The target was a bacterial nucleotidyltransferase family protein.

Target sequence: MTGQPSLGNELFEFVRGLELPGGDYAVFGSGPLIVRGIVEATNDLDIICRGEAWERVREVGEISSFDDGNECVNLLDGRITFGVTWKYGAFDLDELIDTAEIIQDLPFVRLEHVVAYKEAADRPKDRKHLAVLRRWSGG

Starting nanobody (both chains numbered sequentially): QVQLQESGGGLVQAGGSLRLSCAASGSIDSINSMTWYRQAPGKQREWVATMISDGDKLYASSVEGRFTLSRDNAKNTVYLQMNSLKPEDTAVYYCNLLMRMTQYWGQGTQVTVSS

Co-folded model of the target and the binder:
Amino acid sequence: MTGQPSLGNELFEFVRGLELPGGDYAVFGSGPLIVRGIVEATNDLDIICRGEAWERVREVGEISSFDDGNECVNLLDGRITFGVTWKYGAFDLDELIDTAEIIQDLPFVRLEHVVAYKEAADRPKDRKHLAVLRRWSGG
Amino acid sequence: QVQLQESGGGLVQAGGSLRLSCAASGSIDSINSMTWYRQAPGKQREWVATMISDGDKLYASSVEGRFTLSRDNAKNTVYLQMNSLKPEDTAVYYCNLLMRMTQYWGQGTQVTVSS
């Protein structure tokens, strides 16, 4: 039904082409909502990673920091951000990655975990996304 | 081995155009992307544009609408058409090939935009 391209699809394709070690990463943040069409694609993707995937992205990307000082790695001028931790809530990297769902050959953090994260963060954009998700699932 | 050859740089007046080329040769395999970066003296390297292996194109906001990527698949060459050039586009432009999580860099080509 939809035929409109989005920047999120291009970024998903870029990540897919990196062929990062399976089991060592997952798309986080708004990505799981975007891939399902729940919210519109954004200009950036957040990816959690560990182990060999983390080491590989550190070799090819620009090393930087989140606002809280934790290390991150950027590709495409920050349109893709890789990290081993994220700021809000109870964050269990291994659980998020180990339980990830494969959608279109990419691992995505499960929606219930994304919801829990956004509820803990409780930023205006997180509340907006939660509201959109509620309407989507109620329809 | 993989080798990258940039060309097309030069001196141009503001408002003008240049076309950069990046040709890849050697043991070319599963290319992930070919990317243009630029670096002005005293500044950090800046991402400009990326051609993904499937032909999709991504641009930095500072150049979108003015710069256009294209490619010649037979020659493993990506082109960057730069229109409406501004003095702030002055930099050394580098081609980067990402192939199987290994980066290959060209030597760079100077673009100078005079006011």

All structures and binding outcomes below were computed, and none was measured.

## Mutant 1

Binder leucine 58, which lay in CDR2 against target Glu10, was changed to histidine. The mutant ranked far below the starting design, which remained the template. No reliable complex was predicted, suggesting that a polar ring was a poor replacement for the aliphatic side chain.

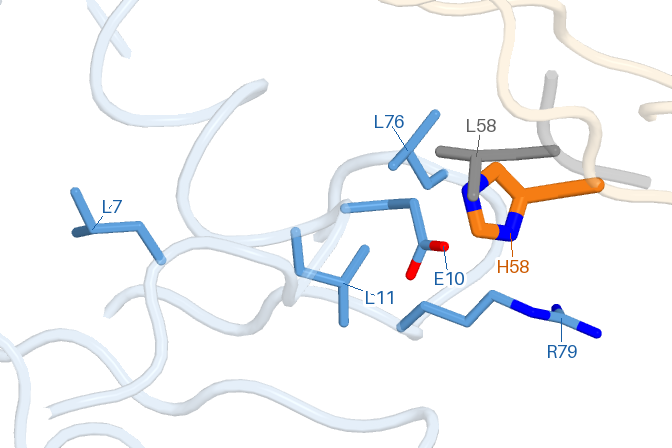
Leucine 58 (gray, old) to histidine (orange, new), with target residues including Glu10, Leu11 and Leu76 in blue. Each close-up shows one of several predicted models, with close polar atoms joined by dashes; some don't hold up in repeat predictions, and the text doesn't count them.

## Mutant 2

In CDR3, methionine 101 became leucine and glutamine 103 became phenylalanine. Met101 had contacted target Leu18, Leu20, Arg56, Val57 and Val60, while Gln103 hydrogen-bonded to the Val60 backbone. The pair was predicted to be deleterious and was dropped. The binding mode was uncertain; leucine's shorter reach or the loss of glutamine's amide could have contributed.

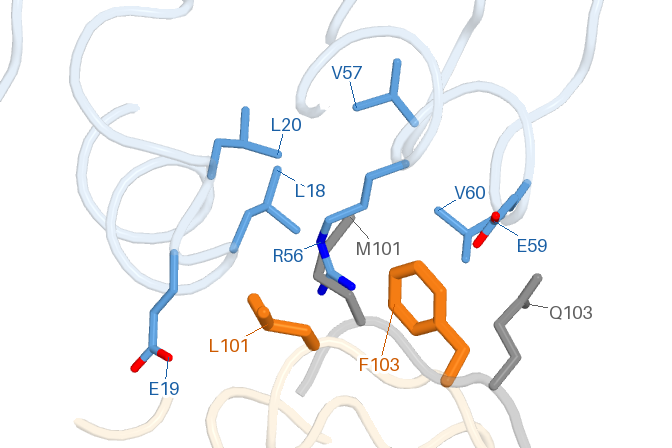
Methionine 101 to leucine and glutamine 103 to phenylalanine, near target Leu18, Arg56 and Val60.

## Mutant 3

This mutant changed asparagine 32 (CDR1) to valine and threonine 50 (CDR2) to aspartate. Asn32 had hydrogen-bonded to the backbone of target Gly17, and Thr50 grazed target Phe14 and Leu76. Predicted binding was much weaker, so the template stayed. With no dependable structure, the effects of removing a hydrogen bond and adding charge beside hydrophobic residues were inseparable.

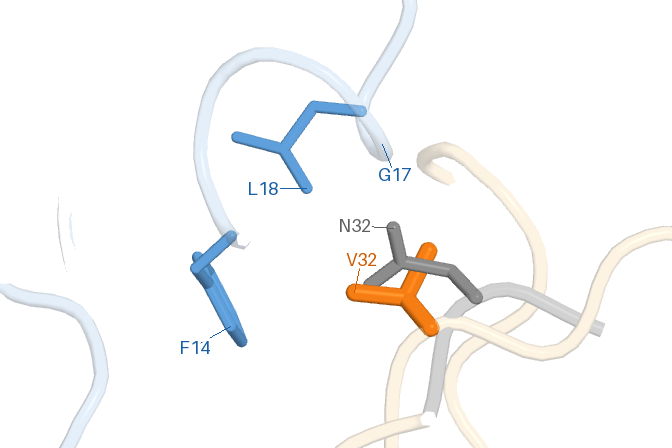
Asparagine 32 to valine, beside target Phe14, Gly17 and Leu18.

## Mutant 4

The substitutions were tyrosine 59 to tryptophan, methionine 101 to asparagine and glutamine 103 to tyrosine. Tyr59, in CDR2, had brushed target Arg79, and the other two met the target around Val60. The mutant ranked lower and was discarded. It could not be placed confidently, possibly because asparagine was too short and polar for the patch methionine had covered.

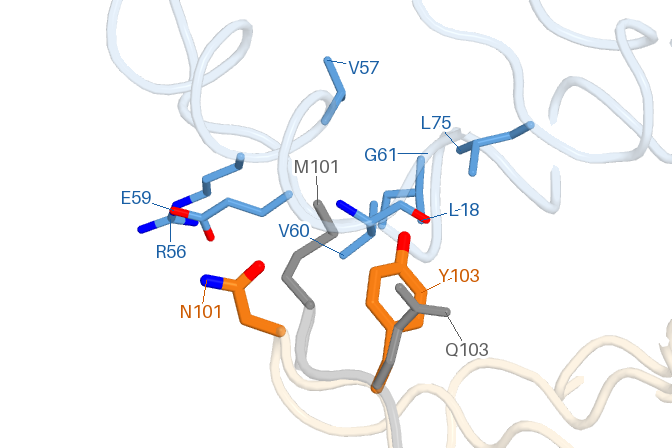
Methionine 101 to asparagine and glutamine 103 to tyrosine, overlaid on the earlier pose near target Leu18, Arg56 and Val60.

## Mutant 5

Leucine 98, a CDR3 residue in slight contact with target Leu18 and Val60, was changed to aspartate. Predicted binding weakened, and the template was retained. No clear pose emerged, plausibly because a carboxylate is costly to bury against nonpolar side chains.

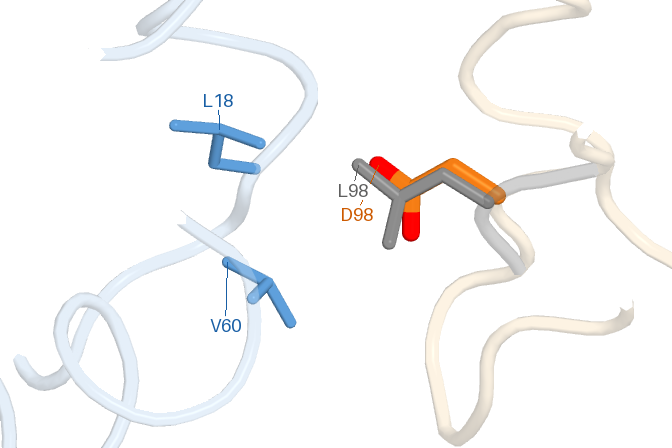
Leucine 98 to aspartate, overlaid on the earlier pose near target Leu18 and Val60.

## Mutant 6

Asparagine 32 to valine was tested alone, replacing the hydrogen-bond partner of target Gly17. The mutant ranked higher and became the template. Val32 rested against target Phe14, Gly17 and Leu18, where nonpolar contact apparently outweighed the lost bond. Binder Arg100 gained contact with target Glu19, while binder Leu58 left Glu10. The result also implicated Asp50 in the decline of mutant 3.

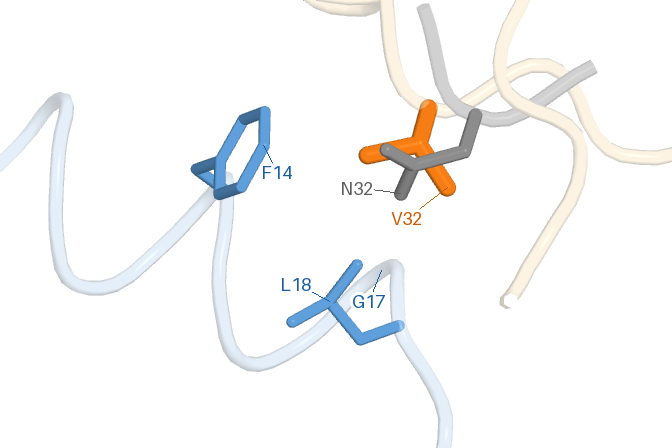
Asparagine 32 to valine, with target Phe14, Gly17 and Leu18.

## Mutant 7

Leucine 58 to asparagine was combined with leucine 98 to glycine and arginine 100 to aspartate. The leucines had contacted target Leu76 and Phe14, respectively, and Arg100, in CDR3, formed a salt bridge with target Glu19. The combination was predicted to be strongly deleterious and was rejected. Its pose was unresolved, but lost hydrophobic packing and repulsion from Glu19 were both plausible causes.

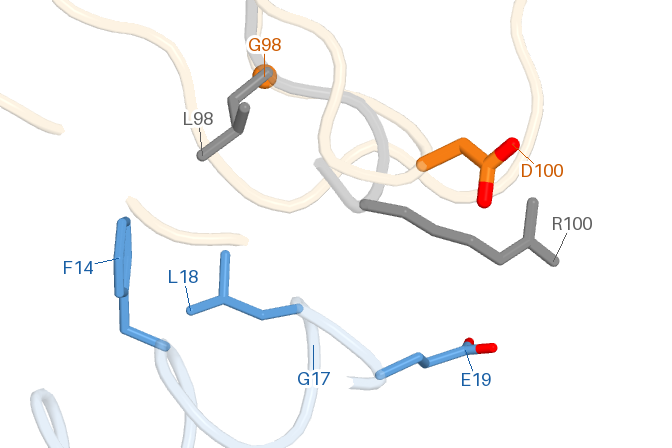
Arginine 100 to aspartate and leucine 98 to glycine, overlaid on the earlier pose near target Phe14 and Glu19.

## Mutant 8

Aspartate 56, in CDR2 against the like-charged target Glu10, became serine, and arginine 100, paired with target Glu19, became glycine. Predicted binding was stronger, and both substitutions entered the template. Ser56 still touched Glu10, while Gly100 only skimmed target Gly17 and Leu18. Relief of repulsion may have helped, although neither change was isolated. The salt bridge was evidently dispensable here.

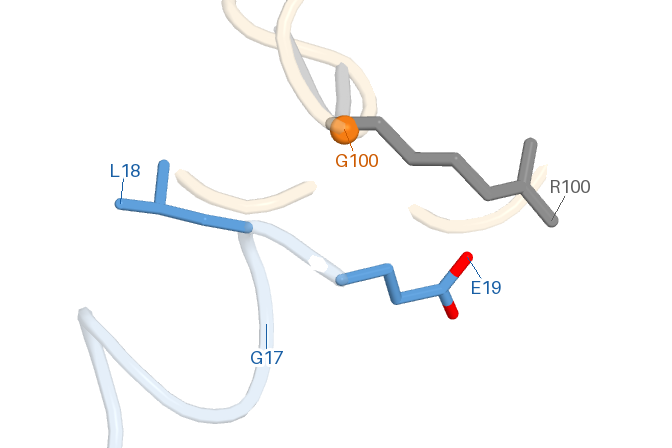
Arginine 100 to glycine, near target Gly17, Leu18 and Glu19.

## Mutant 9

Isoleucine 52 was changed to leucine and methionine 101 to phenylalanine. Ile52, in CDR2, had contacted target Glu10 and Phe14, and Met101 covered the patch around target Leu20 and Val60. Predicted to be beneficial, the pair was carried forward. Leu52 met target Glu13 and Phe14, and Phe101 kept methionine's partners except Val57. Framework Trp47 gained contact with target Leu76 and a backbone hydrogen bond to Asp77, while binder residues 32, 33 and 50 each lost a contact. The interface may have settled into a better overall fit.

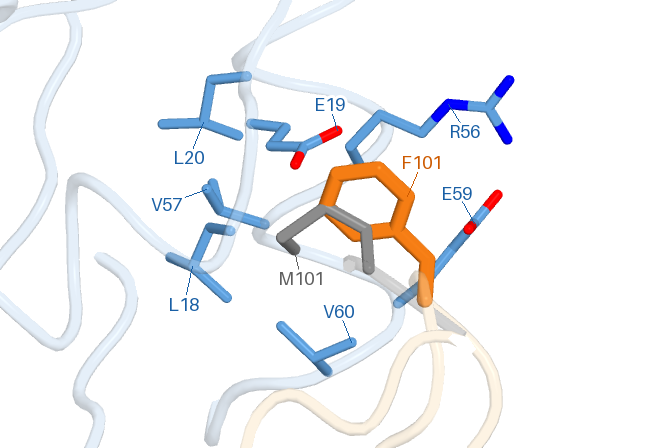
Methionine 101 to phenylalanine, among target Leu18, Leu20, Arg56 and Val60.

## Mutant 10

This mutant carried valine 32 to isoleucine and tyrosine 59 to leucine. Val32 had sat against target Phe14 and Gly17, and Tyr59 lightly touched target Arg79. It ranked much lower, leaving the template unchanged. No trustworthy complex was obtained; crowding at position 32 or loss of the tyrosine ring might have been responsible.

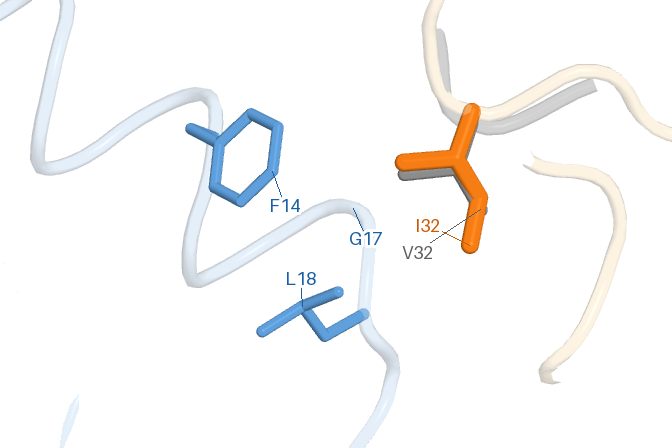
Valine 32 to isoleucine, beside target Phe14, Gly17 and Leu18.

## Mutant 11

Aspartate 54, in CDR2 near the like-charged target Glu13, became serine. Phenylalanine 101, against target Leu18, Leu20, Arg56 and Val60, reverted to methionine. The pair was predicted to be neutral and was not adopted. In a shifted pose, Ser54 and Ser56 hydrogen-bonded to target Glu10, and Met101 made a backbone hydrogen bond to target Arg56. Binder Trp47 lost contacts with target Leu76, Asp77 and Arg79, perhaps cancelling those gains.

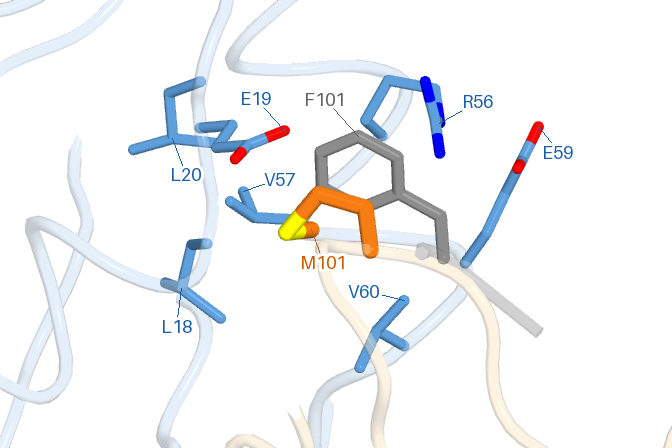
Phenylalanine 101 to methionine, among target Leu18, Leu20, Arg56 and Val60.

## Mutant 12

The substitutions were isoleucine 28 to leucine, serine 53 to aspartate and aspartate 54 to serine. Ile28 (CDR1) and Ser53 (CDR2) had no persistent target contact, whereas Asp54 lay near target Glu13. Predicted binding strengthened, making this the template. Ser54 and Ser56 both hydrogen-bonded to Glu13, while Leu28 and Asp53 stayed clear of the target. Exchanging repulsion for hydrogen bonds was the likeliest explanation, though it was not tested alone.

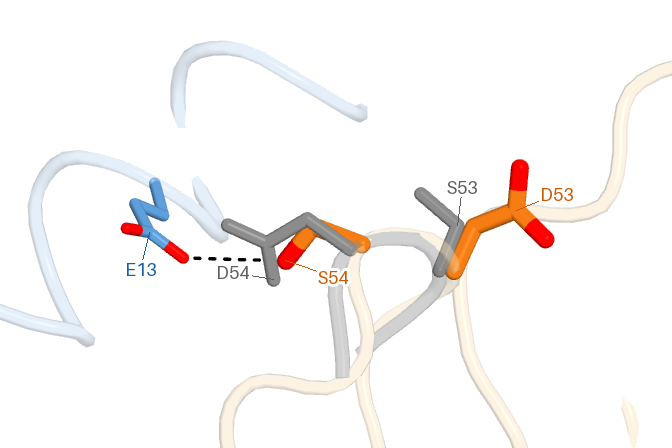
Aspartate 54 to serine and serine 53 to aspartate, with target Glu13.

## Mutant 13

Tyrosine 59, by then making a backbone hydrogen bond to target Arg79, became leucine. Phenylalanine 101, contacting target Leu20, Arg56 and Val60, became isoleucine. The mutant ranked lower and was set aside. Leu59 lost the hydrogen bond and Ile101 no longer reached Leu20. Either loss may have outweighed a new contact between binder Gln103 and target Val60.

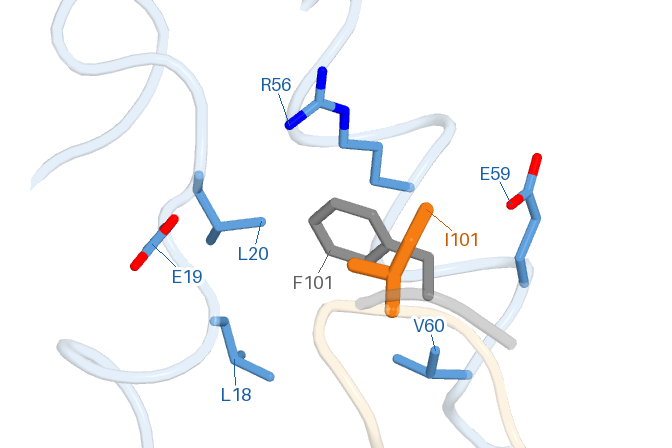
Phenylalanine 101 to isoleucine, near target Leu20, Arg56 and Val60.

## Mutant 14

Glutamine 103, now only grazing target Glu59 and Val60, was changed to phenylalanine. Much weaker binding was predicted, and the template was kept. Phe103 contacted Val60, but binder Phe101 lost that contact, Val32 lost target Phe14, and Trp47 lost its hydrogen bond to target Asp77. The bulky ring probably disturbed the seating of the whole binder.

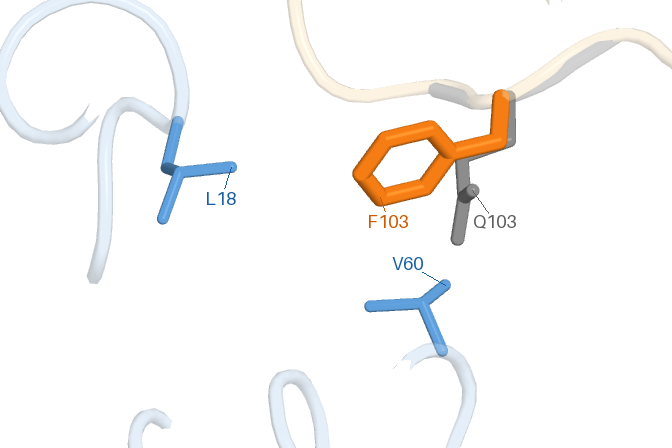
Glutamine 103 to phenylalanine, with the old binder overlaid on the new pose near target Leu18 and Val60.

## Mutant 15

Serine 33 (CDR1) to methionine was paired with leucine 52 to tyrosine. Ser33 had brushed target Phe14, and Leu52 lay against target Glu13 and Phe14. The pair ranked far lower and was abandoned. No convincing pose was found, perhaps because the larger side chains overfilled the space around Phe14.

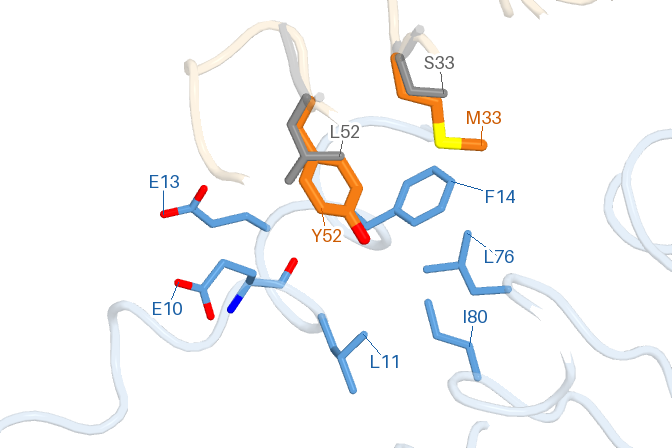
Leucine 52 to tyrosine and serine 33 to methionine, overlaid on the earlier pose near target Glu13 and Phe14.

## Mutant 16

Leucine 58, in contact with target Glu10 and Leu11, was changed to glycine. This was predicted to be strongly deleterious, so leucine stayed. The complex was again poorly defined. Together with the histidine result, this suggested a need for aliphatic bulk here.

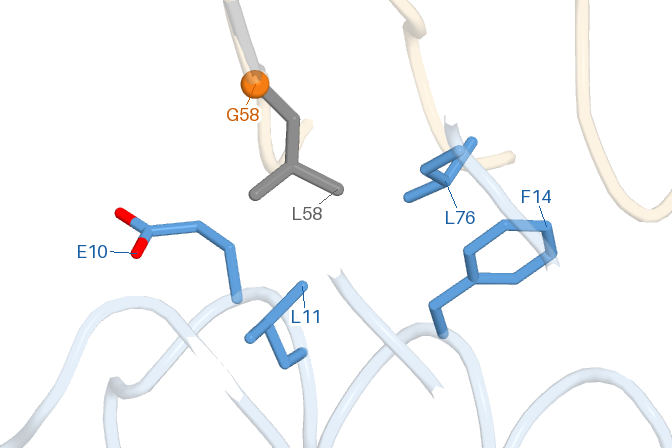
Leucine 58 to glycine, overlaid on the earlier pose near target Glu10, Leu11 and Leu76.

## Mutant 17

Lysine 57, a CDR2 residue with marginal contact to target Glu10, became arginine. The ranking was essentially unchanged, and lysine was retained. Arg57 remained equally peripheral, which probably explained the neutral result.

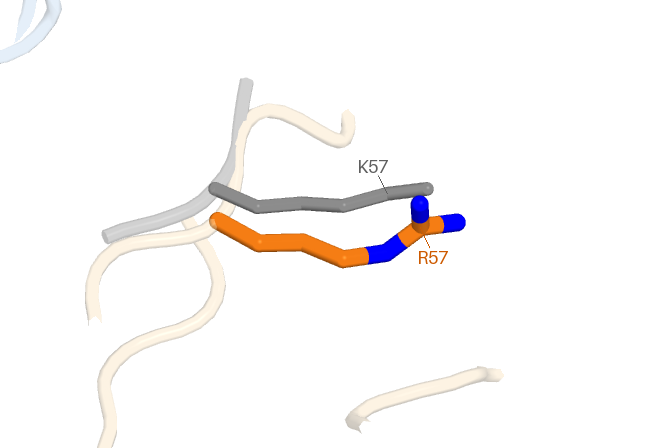
Lysine 57 to arginine, with no target residue close enough to be drawn.

## Mutant 18

This mutant combined serine 33 to aspartate, tyrosine 59 to aspartate and glutamine 103 to alanine. Ser33 had grazed target Phe14, Tyr59 made a backbone hydrogen bond to target Arg79, and Gln103 skimmed target Glu59 and Val60. Predicted binding was far weaker, and the template stood. Asp59 kept the hydrogen bond and Ala103 scarcely met Val60, but Asp33 approached target Glu13 and binder Glu46 neared target Asp77. Binder Ser56, Val32 and Phe101 lost their interactions with target Glu13, Phe14 and Val60, respectively. Charge repulsion probably contributed.

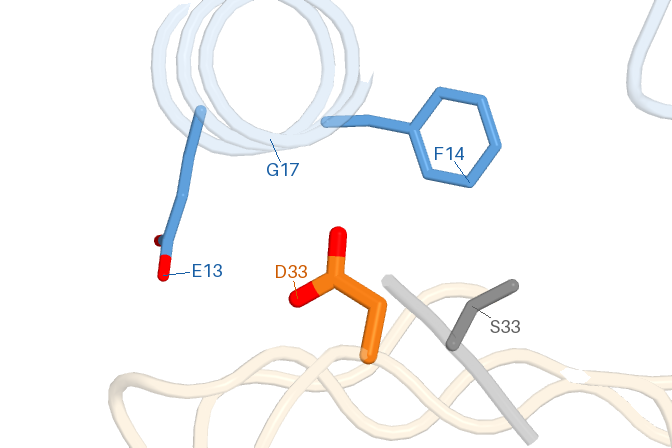
Serine 33 to aspartate, near target Glu13, Phe14 and Gly17.

## Best design

Mutant 12 was the best design, ranking far above the start with a confidently predicted interface. It had acquired Leu28, Val32, Leu52, Asp53, Ser54, Ser56, Gly100 and Phe101.

Final sequence: QVQLQESGGGLVQAGGSLRLSCAASGSLDSIVSMTWYRQAPGKQREWVATMLDSGSKLYASSVEGRFTLSRDNAKNTVYLQMNSLKPEDTAVYYCNLLMGFTQYWGQGTQVTVSS

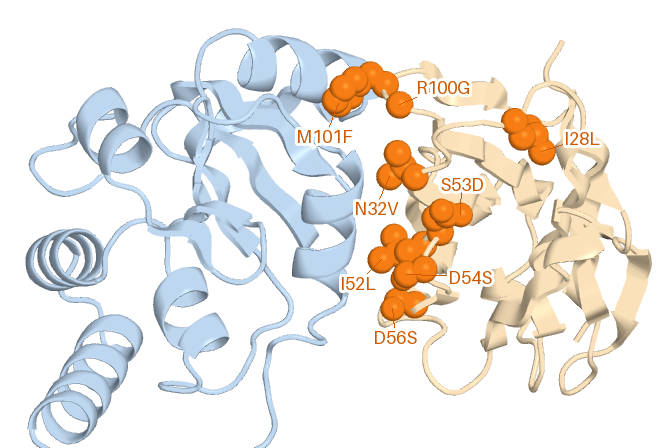
The final complex, with the target in pale blue, the binder in pale orange and side chains that differ from the start as orange spheres.

The predictions favored moderately sized hydrophobic side chains around target Phe14, supplied by binder Val32, Leu52 and Leu98, and a leucine at 58 against target Glu10 and Leu11. At binder position 101, they favored a large nonpolar residue, phenylalanine or possibly methionine, spanning target Leu20, Arg56 and Val60. Designs with small, neutral hydrogen-bond donors at 54 and 56, facing target Glu13, fared best. Binder Trp47 and Tyr59 held the edge formed by target Leu76, Asp77 and Arg79, partly through backbone hydrogen bonds.

The predictions disfavored aspartate at binder positions 50 and 98, histidine or glycine at 58, and phenylalanine at 103. Evidence from combined substitutions also argued, less firmly, against acidic residues facing target Glu10 or Glu13 and against extra bulk around target Phe14.